# An antibody Fv against a helical face of LafD

The target is LafD, a protein from Photobacterium, of which the sequence shown may be a single domain. The binder is an antibody Fv directed at a mostly helical site, where small aliphatic side chains lie among polar ones.

Target sequence: MQPNKPVSFNQLTIQIQQAAEDQNWSRLQQLDDALRHLLLAVKSKPITPPQQAQINALKAVHHQAYLALQQAQQLLQQKIATADKEKERLEAYQSANSME

Starting design: VH: QVQLVQSGAEVKKPGASVKVSCKAFGYTFTSYLIHWVRQAPGQGLEWVGWINPKNGNTNYAQKFQGRVTMTRDTSISTAYMELSRLRSDDTAVYYCARSQTTMPAFHIWGQGTMVTVSS VL: DIQMTQSPSSVSASVGDRVTIACRASESIDAVLNWYQQRPGKAPQLLIYAATNLQSGVPSRFSGSGSGTDFTLTINSLQPEDFATYYCQQFGRHPFTFGGGTKLEIK

Backbone model:
Amino acid sequence: MQPNKPVSFNQLTIQIQQAAEDQNWSRLQQLDDALRHLLLAVKSKPITPPQQAQINALKAVHHQAYLALQQAQQLLQQKIATADKEKERLEAYQSANSME
Amino acid sequence: QVQLVQSGAEVKKPGASVKVSCKAFGYTFTSYLIHWVRQAPGQGLEWVGWINPKNGNTNYAQKFQGRVTMTRDTSISTAYMELSRLRSDDTAVYYCARSQTTMPAFHIWGQGTMVTVSS
Amino acid sequence: DIQMTQSPSSVSASVGDRVTIACRASESIDAVLNWYQQRPGKAPQLLIYAATNLQSGVPSRFSGSGSGTDFTLTINSLQPEDFATYYCQQFGRHPFTFGGGTKLEIK
Repeated sequence: MQPNKPVSFNQLTIQIQQAAEDQNWSRLQQLDDALRHLLLAVKSKPITPPQQAQINALKAVHHQAYLALQQAQQLLQQKIATADKEKERLEAYQSANSME
Repeated sequence: QVQLVQSGAEVKKPGASVKVSCKAFGYTFTSYLIHWVRQAPGQGLEWVGWINPKNGNTNYAQKFQGRVTMTRDTSISTAYMELSRLRSDDTAVYYCARSQTTMPAFHIWGQGTMVTVSS
Repeated sequence: DIQMTQSPSSVSASVGDRVTIACRASESIDAVLNWYQQRPGKAPQLLIYAATNLQSGVPSRFSGSGSGTDFTLTINSLQPEDFATYYCQQFGRHPFTFGGGTKLEIK
């Protein structure tokens, strides 16, 4: 392991891109932490125009990946709600059939 | 070479439907989003939606929801956009365009398909 | 929907001039903005992505700047092929929206 090797803006961009494409949301959350640490680390010194361009692309990729995560959470939430309504409908049907 | 080739011009009456095709060449079709963007004569650009050819998932602009259907056939690397219940203000050039999944920057465009809606 | 306002709607300039084109978003979009060039009768072509990134194959006389709500496309030393219409486009949230365009004409 190379514990002192910094993660580059471009490397993080590719990793976030891949995590979103793979729908690996746990990895995306870990990369979100890495993004925050990287951005805090560069805040204290001047950013060159090439670095700013890399940061812009990184933020754009992260933004799109996070929107994909939010959509996946909403779809899962809808599936849970549908399953609950289906169970309630079955219970109501059983109750109606037994009311004699 | 990477390119997108669209079907030819269409003339339709109000109330009809149109289906425009967009065939991809020179790249892995399932690795990129296909967007549809239209441009009325003398007007600006308007995003209609995208399809992810890998899984068929779509996202439509709300004003087209219920009238547009985007599909694809991965065996022939072709995306389709069908617009129903056509109106005269649907008259436009319809472009397909490619982007990376996580960077919606349209770096490859088809040549455009003119759709004219008139009585 | 995020509204994109371009200014000016048209500009006249000569070959060799420096031109700036502005784009304003109705809400902050960080740097999630692209610029396109459209020549008459042609499909648009991507110039700049994520506010400041020059697309491959685009001449270095094109540059983008800005973040938040205010963005600028700059063309240094205009060439005859640069007389076209330019569009900004946001991708901060769906639906993706374009500015109204800026037509760059020969003075």

All structures and effects on binding described here come from computation, not experiment. Numbering is sequential along each chain. Binder residues are labelled heavy or light, and all others belong to LafD.

At the start, CDR-H3 places heavy Thr102 against Gln17 and Val61, heavy Met103 against Ala57 and Ala60, and heavy Pro104 against Gln64. The light-chain loops follow the target from Ala53 to Gln64. Each mutant is made from, and compared with, the working design, the best one so far.

## Light A31V

From what the model says, light A31V likely enhances binding. The alanine in CDR-L1 touches only Asn56, whereas valine also reaches Lys59. Nearby, light Asp30 gains a salt bridge to Lys59, and light Val32 meets His63. The branched side chain plausibly fills a gap and settles the loop against the helix. This mutant becomes the working design.

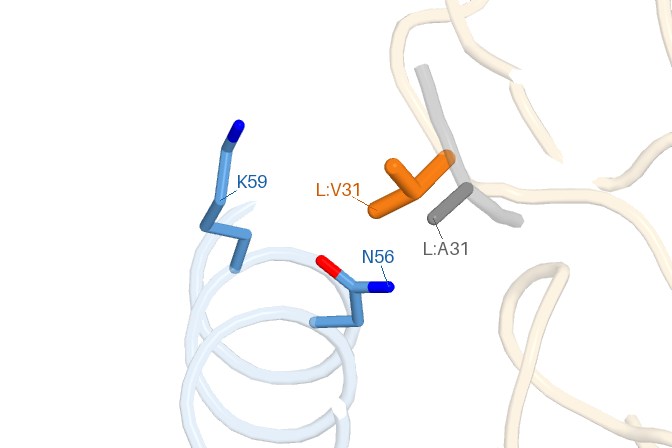
Light A31V beside Asn56 and Lys59, with the old side chain gray, the new one orange and target residues blue. In every panel, a dashed line is a polar contact in that particular model; some don't hold up in repeat predictions, and the text doesn't count them.

## Heavy T101K/T102N with light V32Y

Following heavy T101K/T102N and light V32Y, the complex is predicted to be less stable. Heavy Lys101 forms a salt bridge to Glu21, where threonine has no lasting contact, and light Tyr32 adds Lys59 to its contacts with Ala60 and His63. Heavy Asn102 stays against Gln17 and Val61 but loses the hydrogen bond to Gln17. The added contacts evidently do not compensate, although the cost cannot be assigned to one mutation.

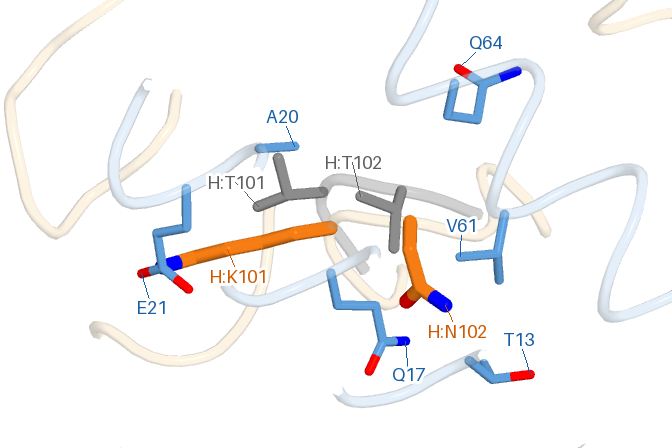
Heavy T101K/T102N with target Gln17, Glu21 and Val61.

## Light V31W/F91N/R93K

The computed binding call for light V31W/F91N/R93K is a large loss. The mutant cannot be placed reliably on LafD, so its contacts are unknown. In the working design, light Val31 rests on Asn56 and Lys59, light Phe91 of CDR-L3 covers Ala60 and Gln64, and light Arg93 only grazes His63 and Leu67. Crowding by tryptophan and removal of the phenyl ring are both possible causes.

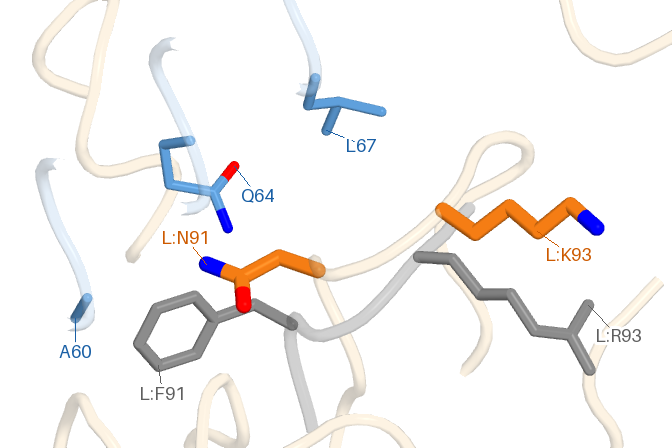
Light F91N/R93K with target Ala60, Gln64 and Leu67.

## Light T52M/N53L/G92P

Light T52M/N53L/G92P is likely a major setback, and the model finds no dependable arrangement for the complex. Each original residue makes a hydrogen bond: light Thr52 to Asn56, light Asn53 to the Ala53 backbone, and the light Gly92 backbone to His63. Methionine and leucine lack the polar groups for these CDR-L2 bonds, and proline may distort CDR-L3.

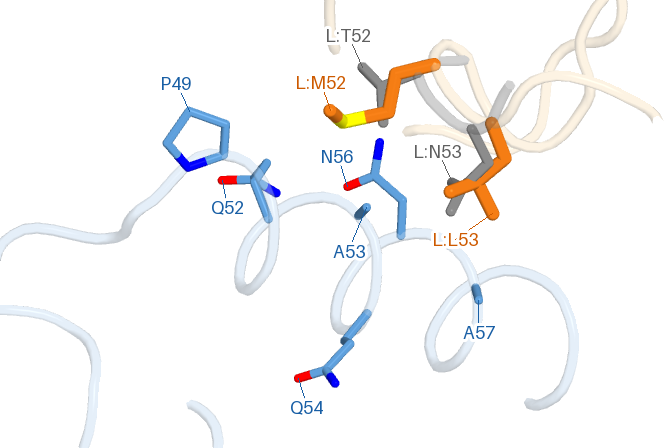
Light T52M/N53L with target Ala53, Asn56 and Ala57.

## Light A50Q/N53Y/F91Y

If light A50Q/N53Y/F91Y is introduced, the predicted verdict is severe impairment. No trustworthy binding geometry emerges. Each mutation enlarges a residue already touching the helix: light Ala50 at Asn56, light Asn53 at Ala53, and light Phe91 at Ala60 and Gln64. This close-fitting surface may have no room for the combined bulk.

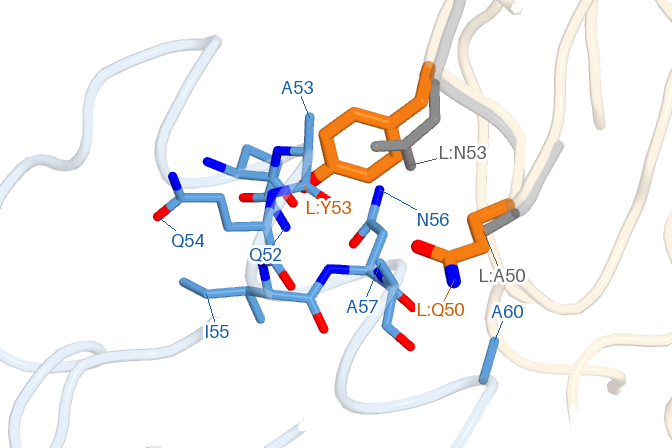
Light A50Q/N53Y, laid onto the earlier design's pose, with target Ala53, Asn56 and Ala57.

## Light V31Q/F91H/G92W

With light V31Q/F91H/G92W, the modelled hold on the target is essentially unchanged. Light Gln31 only brushes Asn56, giving up valine's packing, and light His91 has a hydrogen bond to Gln64 in place of phenylalanine's contacts. Light Trp92 keeps glycine's backbone bond to His63 and adds packing against that residue. Gains and losses may cancel, and the mutant is not carried forward.

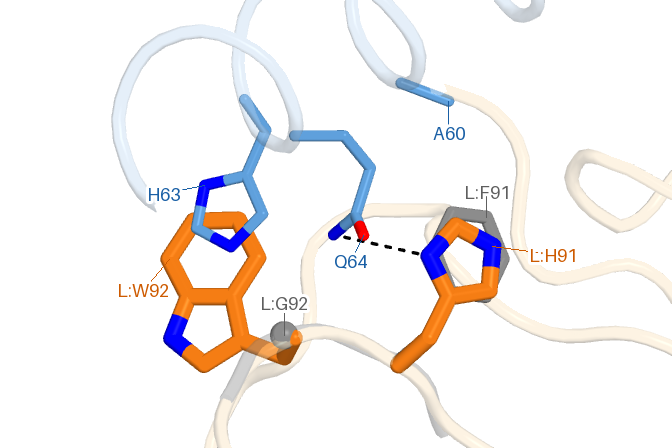
Light F91H/G92W with target Ala60, His63 and Gln64.

## Heavy T101H

According to the model, heavy T101H likely has little effect on binding. Histidine reaches Glu21, which the shorter threonine does not steadily touch. Contact with this flexible, charged side chain appears to be worth little by itself, and threonine stays.

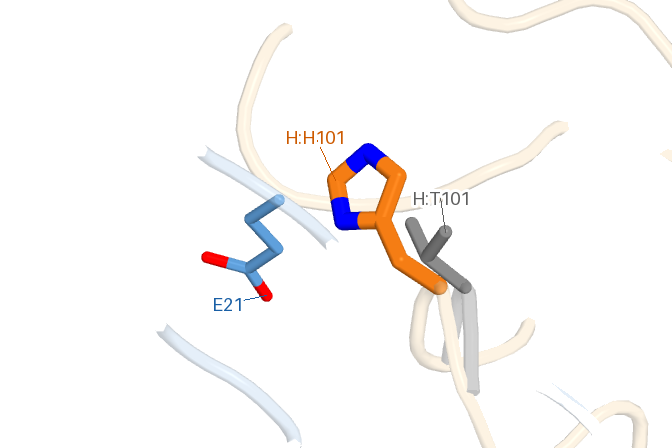
Heavy T101H with target Glu21.

## Heavy T102S

Following heavy T102S, the computed complex is about equally stable. Serine preserves both the hydrogen bond to Gln17 and the packing against Gln17 and Val61. Threonine's extra methyl group therefore seems dispensable in this setting. The working design is unchanged.

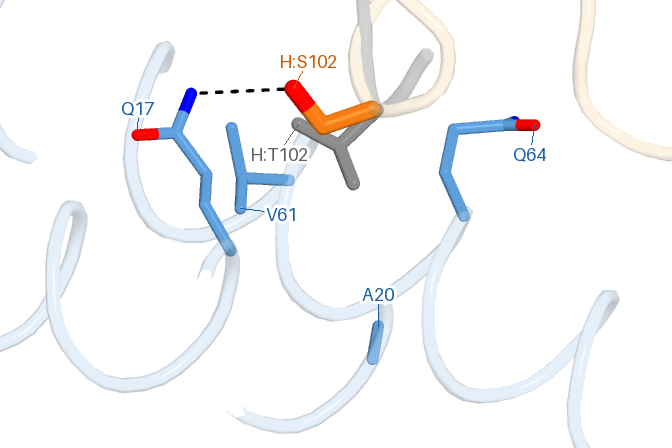
Heavy T102S with target Gln17, Ala20, Val61 and Gln64.

## Heavy N57L/T102L with light G92Y

The predicted call for heavy N57L/T102L with light G92Y is a gain. In CDR-H2, heavy Leu57 finds a hydrophobic partner in Leu75, where asparagine makes no steady contact. Heavy Leu102 gives up the Gln17 hydrogen bond but extends its packing to Gln64 and Ala65. Light Tyr92 lies against His63 with the backbone bond intact, while light Val32 eases away from Ala60. Broader nonpolar contact probably underlies the gain, and all three mutations enter the working design.

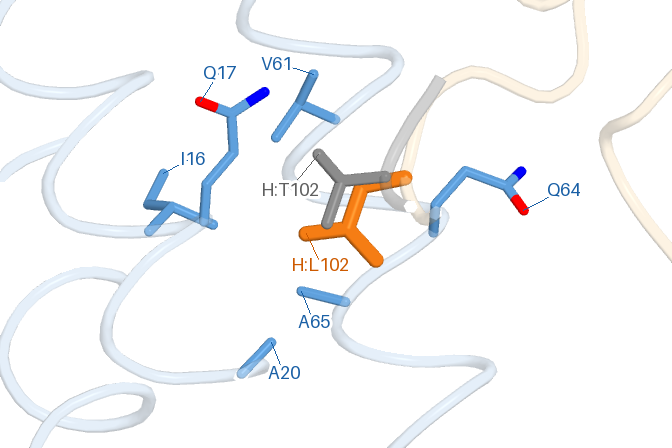
Heavy T102L with target Gln17, Val61, Gln64 and Ala65.

## Heavy L102I with light V31G/F91Y

Heavy L102I with light V31G/F91Y is expected to be a severe setback. The binder's position becomes uncertain, leaving only the old contacts as a guide. Glycine removes the side chain that meets Asn56 and Lys59, tyrosine adds a hydroxyl to the ring at Ala60 and Gln64, and isoleucine shifts the branching of the residue beside Val61. Light F91Y also appears in an earlier large loss, but again alongside other mutations.

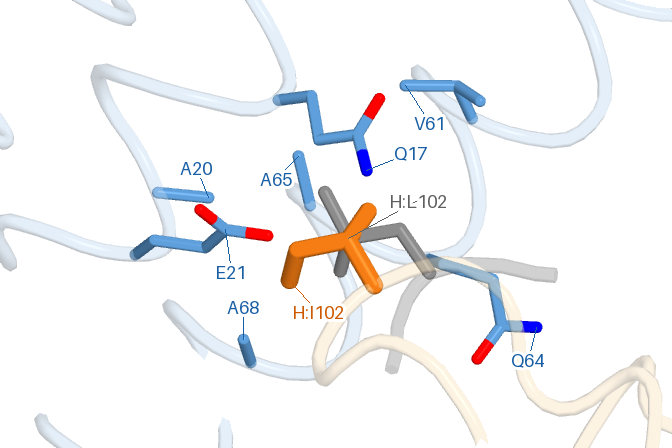
Heavy L102I with target Gln17, Val61, Gln64 and Ala65.

## Light V31H

If light V31H is introduced, the model's verdict is impairment. Histidine keeps the contact with Asn56 but loses Lys59, and the salt bridge from light Asp30 to Lys59 disappears too. This single mutation suggests that valine serves partly by supporting its neighbour's charge pair.

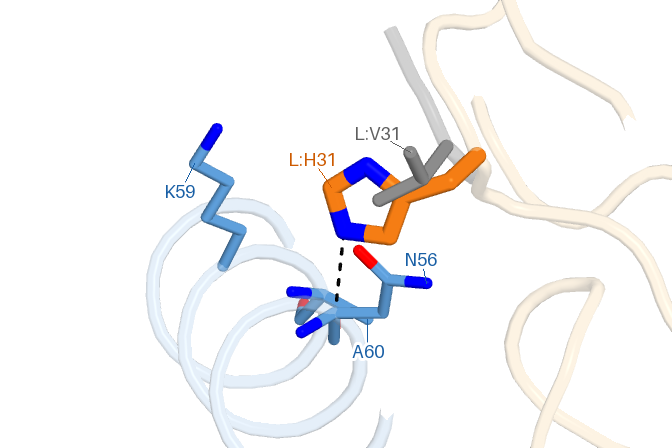
Light V31H with target Asn56, Lys59 and Ala60.

## Heavy L57I with light D30Y/Y92S

With heavy L57I and light D30Y/Y92S, the predicted hold loosens. Heavy Ile57 loses Leu75 and merely skims Gln71. Light Tyr30 touches Lys59 but cannot pair with its charge, and light Ser92 retains the backbone bond to His63 without the ring's packing. Light Val32 regains Ala60, which apparently does not offset these losses.

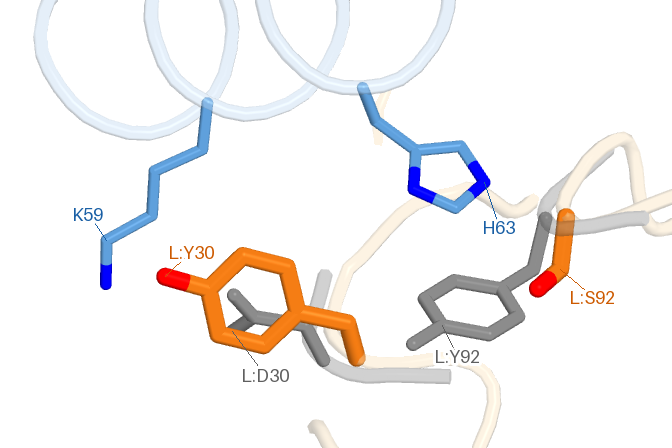
Light D30Y/Y92S with target Lys59 and His63.

## Light T52V/N53F/Y92I

The model indicates that light T52V/N53F/Y92I likely diminishes binding sharply. Light Val52 lies against Gln52, Ala53 and Asn56, light Phe53 against Ala53 and Ala57, and light Ile92 against His63. However, the hydrogen bonds from these positions to Asn56, Ala53 and His63 are all gone. New bonds elsewhere, from light Asp30 to His63 and from the light Ala50 backbone to Asn56, do not rescue the mutant. Nonpolar contact seems a poor substitute for the original polar pairings.

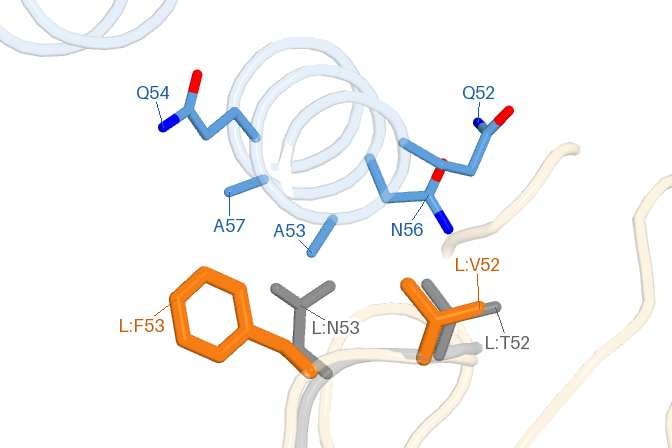
Light T52V/N53F with target Gln52, Ala53, Asn56 and Ala57.

## Heavy L102T

Heavy L102T is predicted to be a wash. Threonine recovers the hydrogen bond to Gln17 while surrendering leucine's contacts with Val61, Gln64 and Ala65. The two ways of filling this site appear roughly equivalent, which suggests that the earlier gain owes more to heavy N57L, light G92Y or both. Leucine stays in the working design.

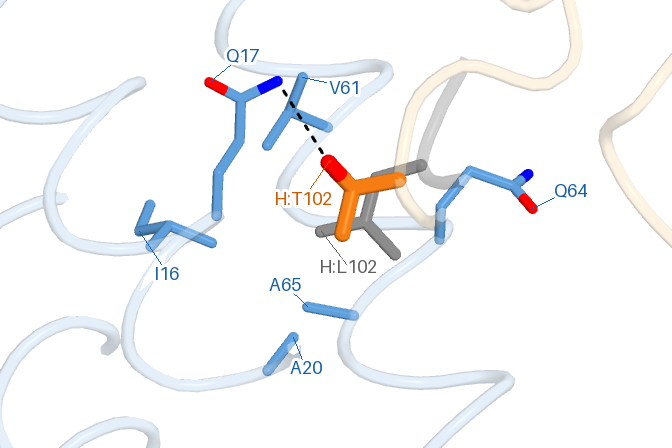
Heavy L102T with target Gln17, Val61, Gln64 and Ala65.

## Light D30A/F91L/F96N

Following light D30A/F91L/F96N, the modelled complex is far less stable. Light Ala30 loses the salt bridge to Lys59. Light Leu91 keeps the backbone bond to Gln64 but not the ring's packing against Ala60 and Gln64, and light Asn96 loses a marginal touch on Gln64. A backbone hydrogen bond from heavy Thr58 to Gln71 also goes. The missing charge pair and aromatic packing are the likeliest causes.

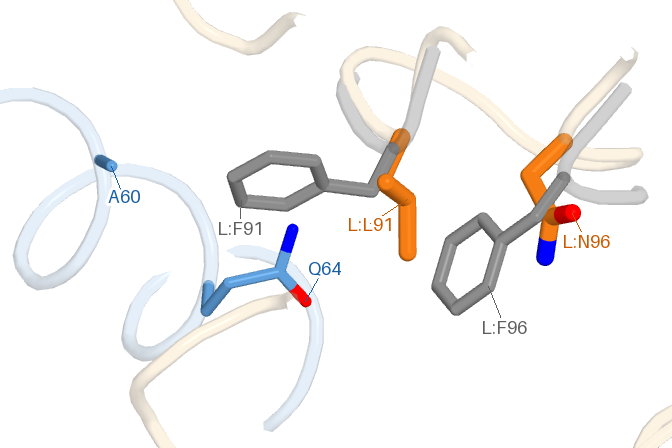
Light F91L/F96N with target Ala60 and Gln64.

## Heavy T101L/L102T with light V32S

The computed call for heavy T101L/L102T with light V32S is a gain. Heavy Leu101 brings an idle position against Ala20 and Glu21. Heavy Thr102 bonds to Gln17 and this time retains Val61, Gln64 and Ala65, while heavy Gln100 gains its own hydrogen bond to Gln17. Light Ser32, like the valine it replaces, hardly meets the target.

Heavy Met103 loses Ala57 and Ala60, and heavy Thr58 loses its bond to Gln71, but a better fit of CDR-H3 around Gln17 plausibly outweighs this. All three mutations are carried forward.

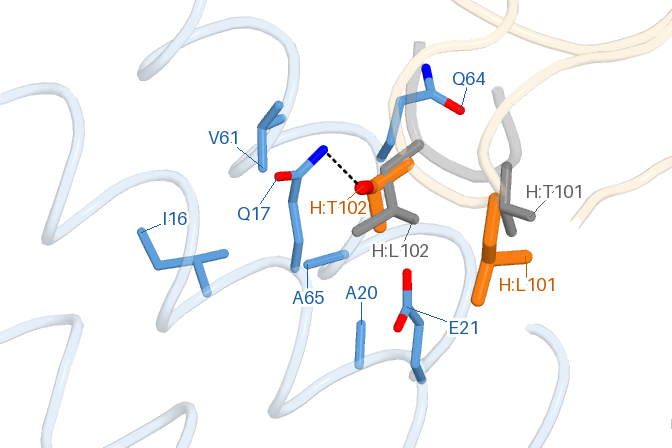
Heavy T101L/L102T with target Gln17, Ala20, Glu21 and Val61.

## Heavy T102A with light D30S/N53I

In the model, heavy T102A with light D30S/N53I is a large setback. Heavy Ala102 still touches Gln17 and Val61 but loses the hydrogen bond and the reach to Gln64 and Ala65. Light Ser30 scarcely meets Lys59, and light Ile53 rests on Ala53 and Ala57 without bonding to the backbone. Removing polar anchors from several loops at once probably accounts for the size of the loss.

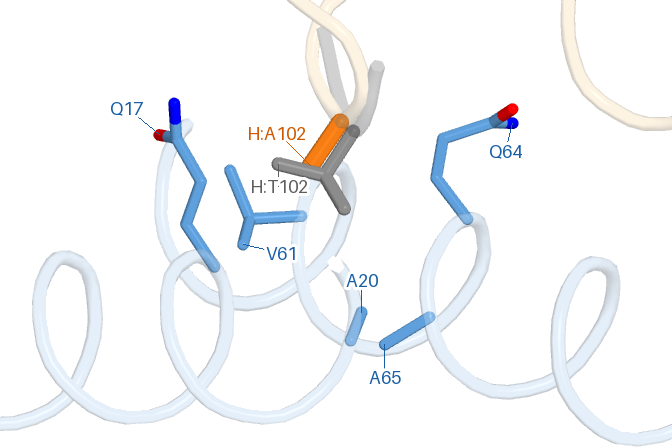
Heavy T102A with target Gln17, Val61, Gln64 and Ala65.

## Heavy T102L with light D30S/Y92R

If heavy T102L and light D30S/Y92R are introduced, binding is expected to be impaired. Heavy Leu102 trades the Gln17 hydrogen bond for added contact with Ile16 and Ala20, and heavy Met103 regains Ala57. Light Arg92 keeps tyrosine's interactions with His63 and adds a hydrogen bond. Light Ser30, however, loses Lys59 entirely, making the broken salt bridge the leading suspect.

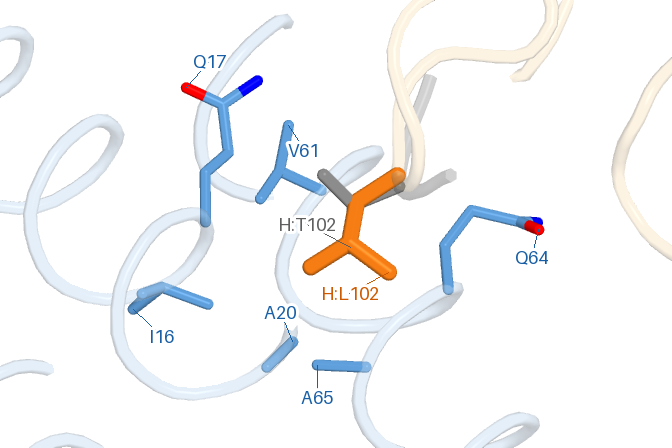
Heavy T102L with target Ile16, Gln17, Ala20 and Val61.

## What LafD asks of a binder

The best design overall carries heavy N57L/T101L and light A31V/V32S/G92Y, and it is predicted to bind far better than the start.

Final design: VH: QVQLVQSGAEVKKPGASVKVSCKAFGYTFTSYLIHWVRQAPGQGLEWVGWINPKNGLTNYAQKFQGRVTMTRDTSISTAYMELSRLRSDDTAVYYCARSQLTMPAFHIWGQGTMVTVSS VL: DIQMTQSPSSVSASVGDRVTIACRASESIDVSLNWYQQRPGKAPQLLIYAATNLQSGVPSRFSGSGSGTDFTLTINSLQPEDFATYYCQQFYRHPFTFGGGTKLEIK

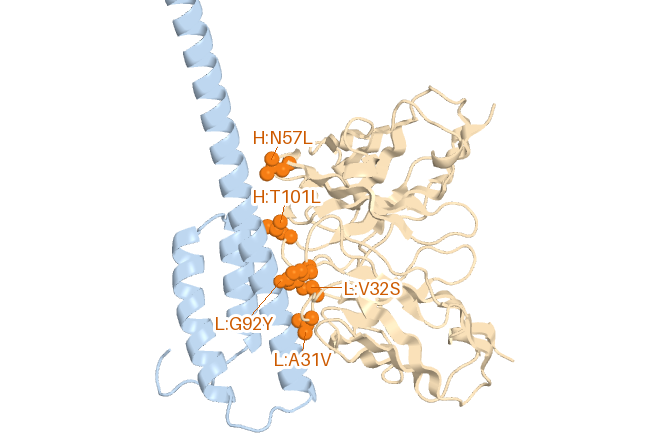
The final complex, with the target pale blue, the binder pale orange and side chains that differ from the start as orange spheres.

On the light chain, the predictions favor polar anchors flanked by close packing. Light Asp30 pairs with Lys59, compact light Val31 rests on Asn56, and light Thr52 and light Asn53 bond to Asn56 and the Ala53 backbone. Light Phe91 covers Ala60 and Gln64, and light Tyr92 lies against His63, each also contributing a backbone hydrogen bond.

On the heavy chain, they favor leucines at positions 57 and 101, facing Leu75 and the Ala20 and Glu21 patch, although neither is tested alone. Heavy Gln100 and heavy Thr102 bond to Gln17, and heavy Pro104 meets Gln64. Serine or leucine can serve about as well as threonine at heavy position 102.

The predictions argue against removing the charge at light position 30, making the CDR-L2 anchors hydrophobic, or replacing light Phe91, where only histidine appears in a tolerated mutant. These cautions rest on combined mutations, but they point the same way: extra packing helps most when the light chain's salt bridge and hydrogen bonds stay in place.